# Fitting a nanobody to a charged, partly greasy patch on an RRM domain

Charged side chains are comfortable in water, and a binder that covers them has to replace the hydrogen bonds it takes away. Leucines pose the opposite problem, since they prefer nonpolar company. This site has both: helices carrying glutamates, glutamines and a lysine sit beside a leucine-rich stretch of strand and loop.

The target is an RRM domain-containing protein from the plant group Pentapetalae, possibly just one domain of it. All structures and outcomes here come from evaluating computer-built interfaces, with nothing measured.

Target sequence: MFDADLAIDCLLQEQAEKPVDGGPCSTLFIANLGPNCTEDELKQALSQYPGFNMLILRAKSGMPVAFADFEEIEQANKVMEELQGSLLPSSDRGGMHIEYARSKMRKR

Starting nanobody: QVQLVETGGGLVQTGGSLRLSCKASGRTFSIINMGWFRQAPGKERDFVAKINLIVGLITYADSVKGRFTISRDNASNMVYLLMNNLKPEDTAVYYCAASDNRGGPSKYYDEYDYWGQGTQVTVSS

Folding the sequences together gives this model.
């Protein structure tokens, strides 16, 4: 069974520890999600874009964050451009913040 | 085919409000992405707001964020743009646009297949 809690713990640790100056990545880090944002809500939004592979969401202390994986860097770039600052129905204090993950998400 | 008709434009004073409406008709169930664009004299069409009709994903241009609200009424095939605190620089022809689900909603006008004829909004000082 895939252990999503372990995977997102590793991604979060690397997001905090690795230098910001990493280049583009085909995995995106998504923050400023509404406290009631669910994995399904965000997945439905992302799956409309080509190359979406997988999403892991952590709903920690009412401040969810997520990592979203894409097949190609250009596909991740398109999503970052189109969705920066965008609102989901669950959003309540502004739009999502999107940046490159500092590590590529590993396959299951 | 899909037809789009904008209404609700007009003349309003600075600080005022207008609500634009876009009614979609024809083969509308294939349309899942809609947007509002505007064109001031001598300029290209600029992005204002976009909505995905399935998941409710919404994006605004920075220049209108906090002042404009896009919304929809599924029962009537209507999408709205509520424009508050209007400024002279909001003066433009406003266009409703729509597309199928080809990579999600877009800020770029050339990714939309269907367009209304536009409605004039004029904001006086």

Numbering runs sequentially along each chain, without an antibody scheme. Initially, the nanobody's CDR2 loop lies against the target's leucines, while CDR3 follows the helix bearing target K78, E81 and E82. Each mutant changes the nanobody, and is built on and compared with the best design so far.

## 1. P105→S

P105, in CDR3, hydrogen-bonds through its backbone to target Y49. Does serine here make the association less stable?

Yes, it is predicted to be less stable. The backbone of S105 bonds to target E82 instead, while binder K50, S106 and K107 lose hydrogen bonds to that glutamate. Proline's ring probably holds the loop in a shape that serves its neighbours.

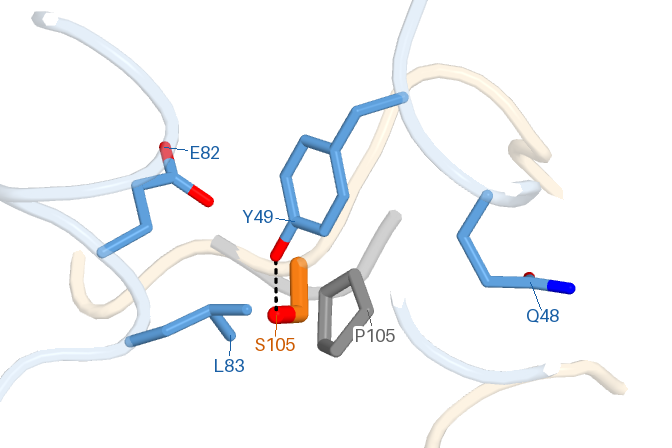
P105→S near target Q48, Y49, E82 and L83, with the old side chain gray, the new one orange and target residues blue. The close-ups each come from a single predicted structure, whose polar contacts are dashed; only those that persist from model to model count as bonds in the text.

## 2. I58→D

I58, in CDR2, pairs backbone to backbone with the target's strand at L87 and rests against that leucine. Is an aspartate mutant worth pursuing?

No, predicted binding is far worse, and the model finds no convincing way to seat it. A carboxylate against leucine would likely give up water and get little back.

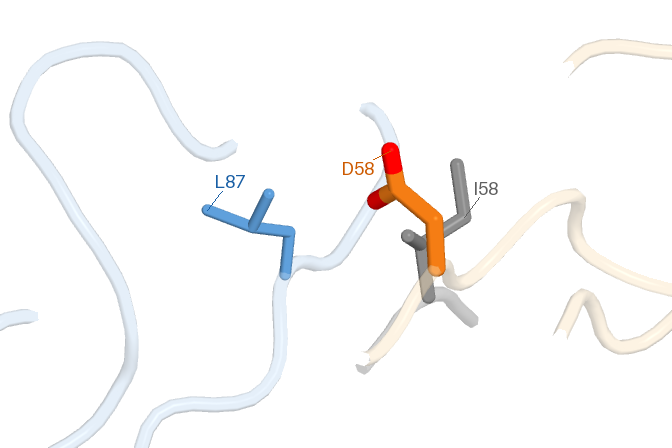
I58→D laid onto the earlier design's pose, beside target L87.

## 3. N101→F

N101, in CDR3, only grazes target Q48. Is phenylalanine at least as good?

No, it is predicted to fall far short, with no reliable binding arrangement. So faint an original contact does not explain this, though the bulky ring may disturb the loop.

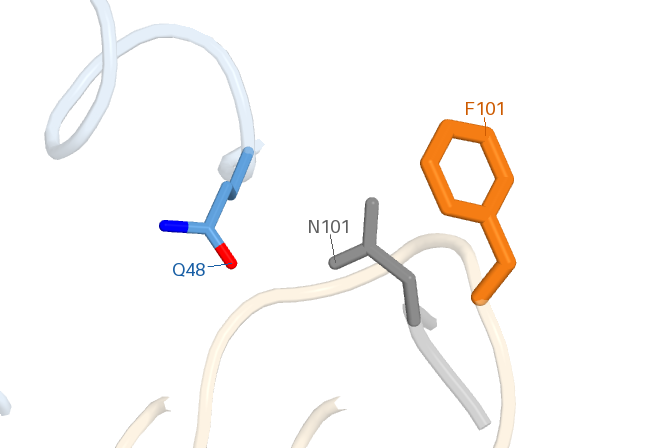
N101→F beside target Q48.

## 4. V55→W and G56→W

In CDR2, V55 nestles against Q44 and A45 on a target helix, and G56 brushes target L87 and P89. Does a pair of tryptophans loosen the nanobody's hold?

Yes, the predicted hold is much weaker, and the placement becomes uncertain. There may be too little room for the rings, or the turn may need glycine's flexibility. Neither swap can be blamed individually.

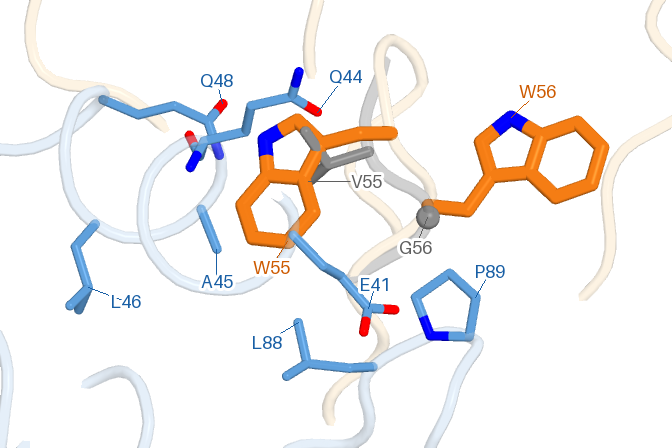
V55→W and G56→W laid onto the earlier design's pose, near target Q44, A45, Q48, L88 and P89.

## 5. G103→P

G103, in CDR3, skims target Q48, Y49 and P50. What happens with proline here?

Predicted binding weakens. P103 makes only glancing contacts, binder P105 loses its bond to target Y49, and target E82 loses its salt bridge to K50 and hydrogen bond to S106. Proline may force a backbone shape that pulls the loop out of position.

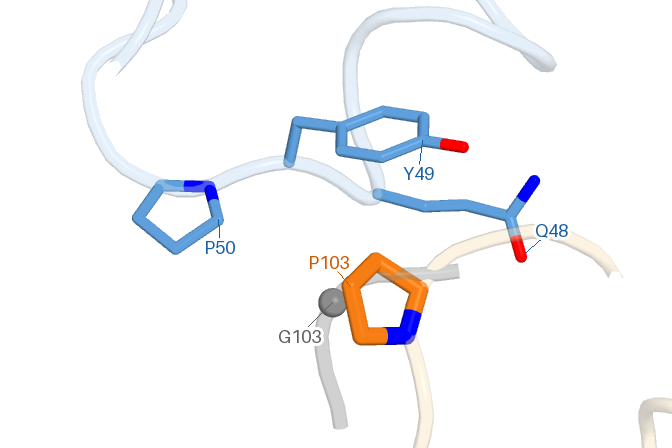
G103→P beside target Q48, Y49 and P50.

## 6. T28→S and I54→R

Neither T28 in CDR1 nor I54 in CDR2 keeps steady contact with the target. Does swapping both destabilize the complex?

No, the modelled association becomes more stable, and both swaps carry forward. S28 and R54 have no steady contacts either, so the interface does not explain the gain. Arginine might suit the acidic target at a distance, but neither swap is tested alone.

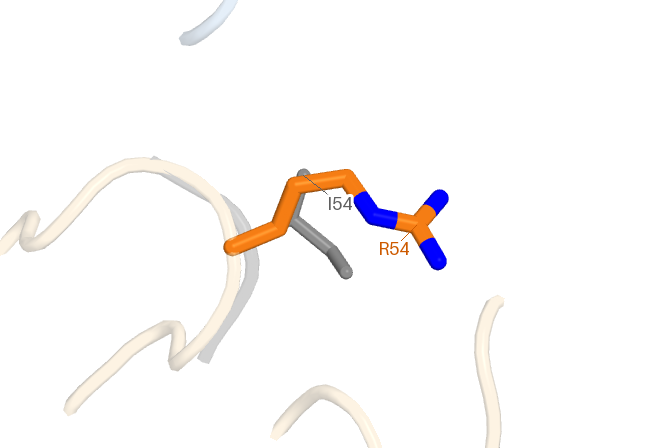
I54→R, with no target residue close enough to be drawn.

## 7. P105→S

With S28 and R54 in place, P105 still bonds to target Y49 through its backbone. Is serine worth pursuing on this background?

No, it is predicted to bind worse. S105 only grazes target Y49 and E82. Binder L57 gains contact with target S86, but K50 and K107 lose hydrogen bonds to E82, and G104 loses a backbone bond to target Q48. A looser loop is again the likely cause.

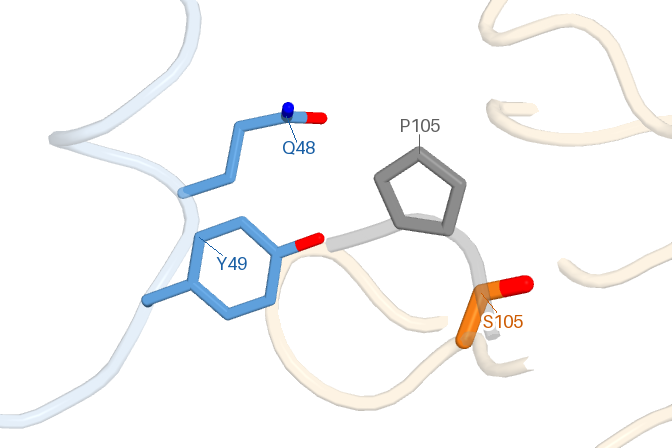
P105→S beside target Q48 and Y49.

## 8. Y108→H

Y108, in CDR3, lies against target E81 and hydrogen-bonds to it. Does histidine measure up to the best design so far?

Yes, and the prediction surpasses it, so H108 stays. It keeps both the packing and the hydrogen bond with E81. A smaller polar ring, able to carry positive charge, may suit this acidic helix, although the unchanged contacts cannot confirm that.

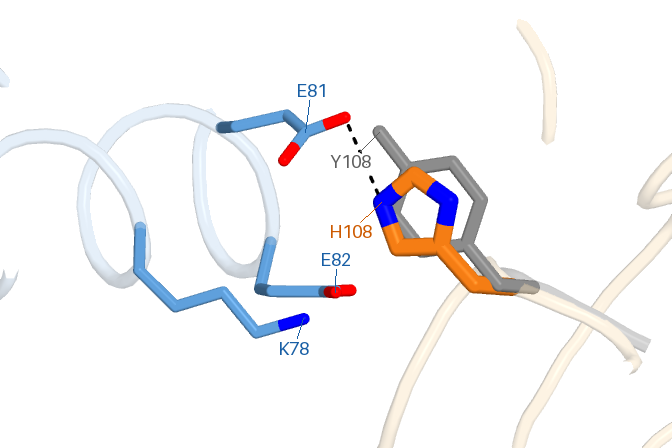
Y108→H beside target K78, E81 and E82.

## 9. G104→P

G104, in CDR3, makes a backbone-to-backbone hydrogen bond with target Q48. Does proline reduce the hold?

Yes, the predicted hold drops sharply. P104 presses against target Q48 and Y49, but the backbone bond is gone. Binder S106 also loses its bond to target E82, and E111 its salt bridge to target K78. Proline has no backbone NH and little freedom to twist, and either could matter here.

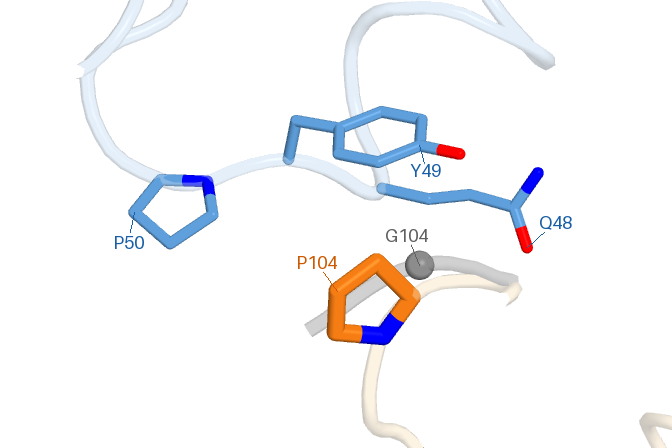
G104→P beside target Q48, Y49 and P50.

## 10. I58→L and P105→S

I58 pairs with and leans on target L87, while P105 now packs against target Y49 as well as bonding to it. What happens when both change?

Predicted binding gets much weaker. L58 preserves the contacts with L87, but S105 leaves Y49. Binder K50 and G104 lose hydrogen bonds to the target's backbone, and V55 slips off target A45. The pattern points toward the serine, though this mutant cannot separate the swaps.

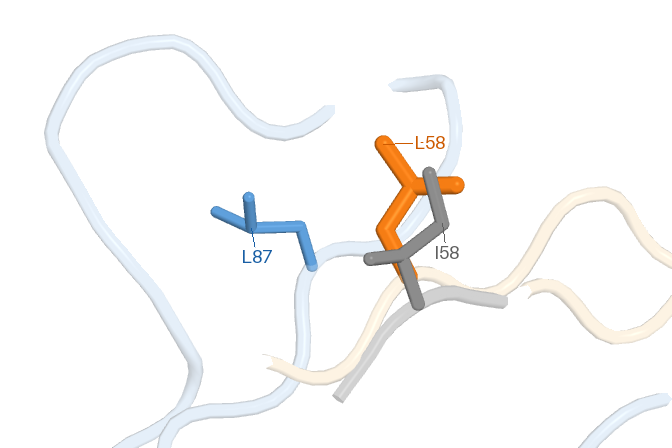
I58→L beside target L87.

## 11. P105→S

Here I58 stays, and only P105, with its packing and backbone bond to target Y49, changes. Does serine alone make the H108 design less stable in complex?

Yes, far less stable by prediction. S105 merely brushes target Y49 and E82. Binder K50 loses both its salt bridge and hydrogen bond to E82, and K107 loses its backbone bond there. Serine is thus enough for a large loss, leaving the effect of L58 unknown.

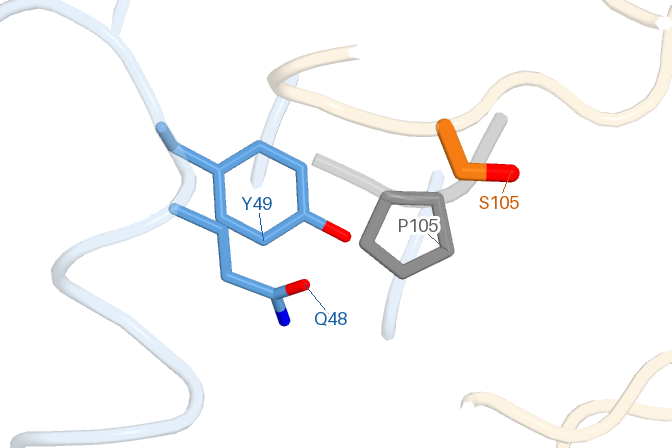
P105→S in the H108 design, beside target Q48 and Y49.

## 12. S106→G

S106, in CDR3, hydrogen-bonds to target E82. Is a glycine mutant worth taking further?

No, computed binding is far worse. G106 hardly reaches E82, binder K50 and G104 lose hydrogen bonds, and T59 stops packing against target S86. New contact between V55 and target Q48 does not compensate. Removing the hydroxyl probably costs an anchor while also slackening the loop.

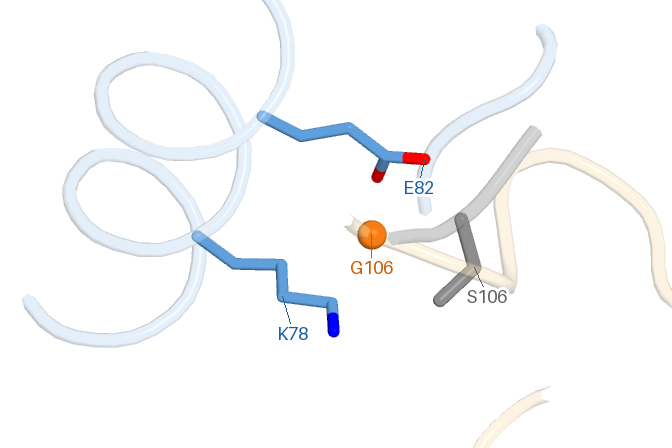
S106→G beside target K78 and E82.

## 13. L53→A

L53 sits in CDR2 without any lasting target contact. Does alanine clear the bar set by the best design so far?

Yes, it roughly matches it in predicted binding, but offers no gain, so L53 stays. A53 makes no lasting contact either, suggesting that this side chain contributes little to the interface.

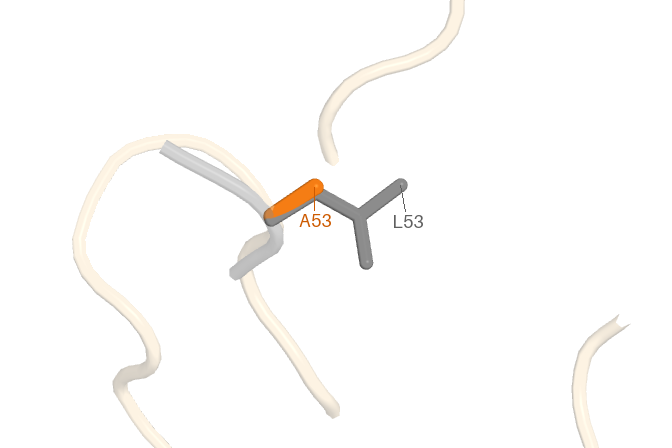
L53→A, with no target residue near enough to be drawn.

## 14. K107→H

K107, in CDR3, hydrogen-bonds to the backbone of target E81, bonds through its own backbone to target E82, and lies along that glutamate. Does histidine weaken the grip?

Yes, the modelled grip is much weaker. H107 only skims both glutamates. Binder S106 gains a backbone bond to E82, but K50 and G104 lose their bonds to the target's backbone. Histidine probably lacks the reach and dependable charge of lysine.

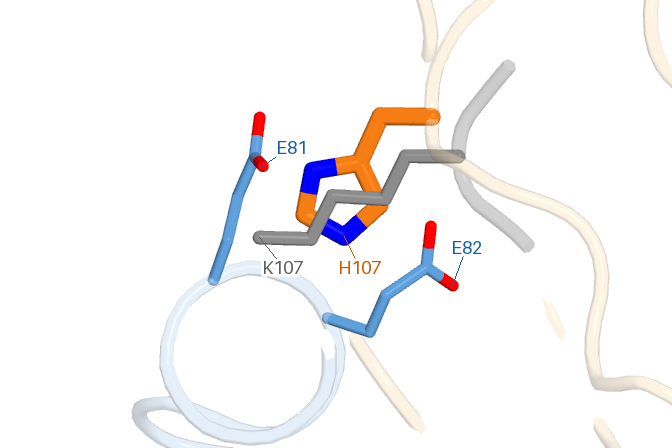
K107→H beside target E81 and E82.

## 15. L57→E

L57, in CDR2, tucks against target L83 and L88. What does glutamate do to binding?

Predicted binding falls steeply, and no trustworthy arrangement emerges. The likely cost is burying a negative charge among leucines, on a target surface that is already acidic nearby.

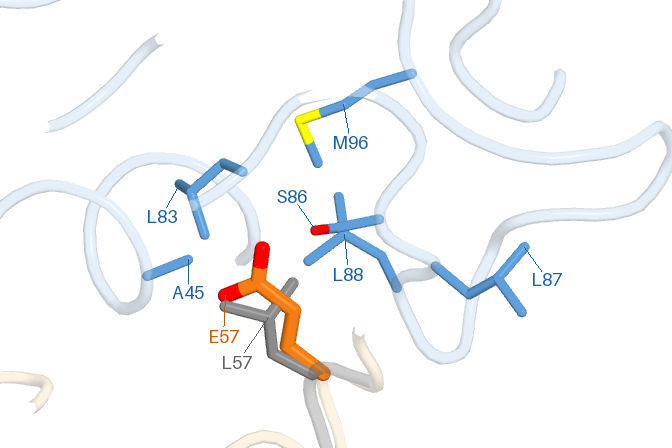
L57→E laid onto the earlier design's pose, near target A45, L83, L88 and M96.

## 16. N52→S

N52, in CDR2, hydrogen-bonds to target Q48. Does serine make the association less stable?

No, it is predicted to become more stable, and S52 is kept. The bond to Q48 survives, and binder V55 now packs against that glutamine too, although P105 stops packing against target Y49. The shorter side chain may let CDR2 settle closer to the helix.

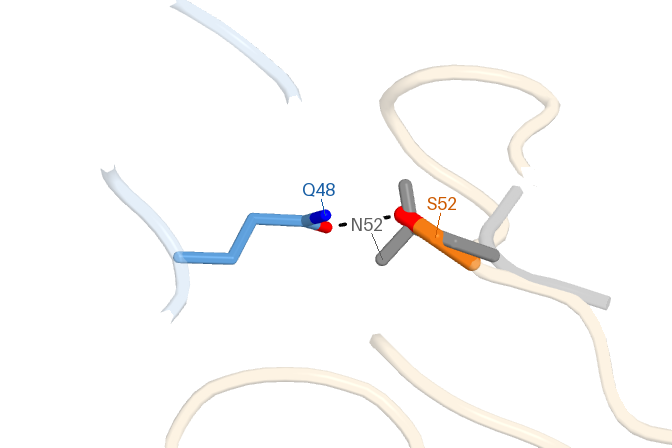
N52→S beside target Q48.

## 17. G103→P

In the S52 design, G103 only grazes target Q48. Is proline worth pursuing here?

No, predicted binding is far worse. P103 packs against target P50, but binder T59 and H108 lose their packing against target S86 and E81, respectively. As before, stiffening this position seems to disturb contacts elsewhere.

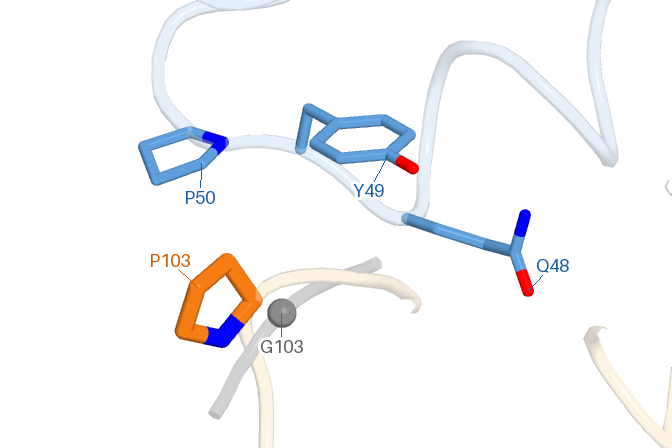
G103→P in the S52 design, beside target Q48, Y49 and P50.

## What this target wants

The best design overall is mutant 16, carrying T28→S, N52→S, I54→R and Y108→H. Its interface is modelled with confidence, and it is predicted to bind far better than the starting nanobody.

Its sequence: QVQLVETGGGLVQTGGSLRLSCKASGRSFSIINMGWFRQAPGKERDFVAKISLRVGLITYADSVKGRFTISRDNASNMVYLLMNNLKPEDTAVYYCAASDNRGGPSKHYDEYDYWGQGTQVTVSS

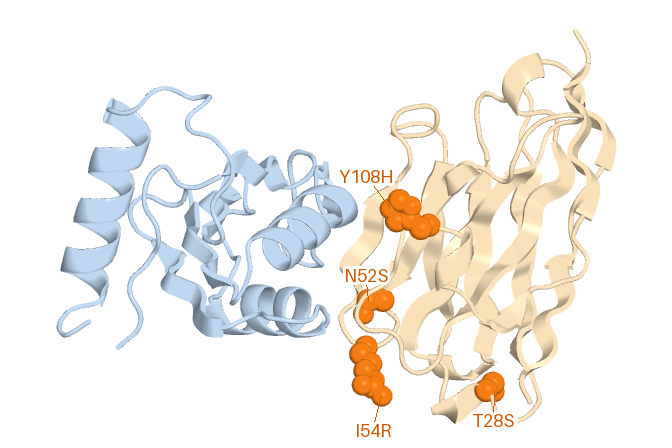
The whole final complex, with the target pale blue, the nanobody pale orange and side chains that differ from the start as orange spheres.

On the nonpolar side, the predictions favor binder V55 against target Q44, A45 and Q48, L57 against target A45, L83 and L88, and I58 paired with target L87. Binder T59 and Y60 extend this contact along target S86 and L87. Beside it, a small hydrogen-bonding serine at binder position 52 suits target Q48.

On the charged side, they favor positive or hydrogen-bonding partners for the glutamates: binder K50, S106 and K107 around target E82, and H108 on target E81. Binder E111 pairs with target K78, though it also sits close to the like charge of E82. The binder's G103, G104 and P105 appear to shape CDR3 for these contacts while bringing its backbone to target Q48 and Y49. S28 and R54 are favored as a pair, for unclear reasons.

The predictions argue against acids at binder positions 57 and 58, paired tryptophans at 55 and 56, phenylalanine at 101, and proline at 103 or 104. They also favor leaving P105, S106 and K107 alone, since each swap tried there costs contacts well beyond the residue it replaces.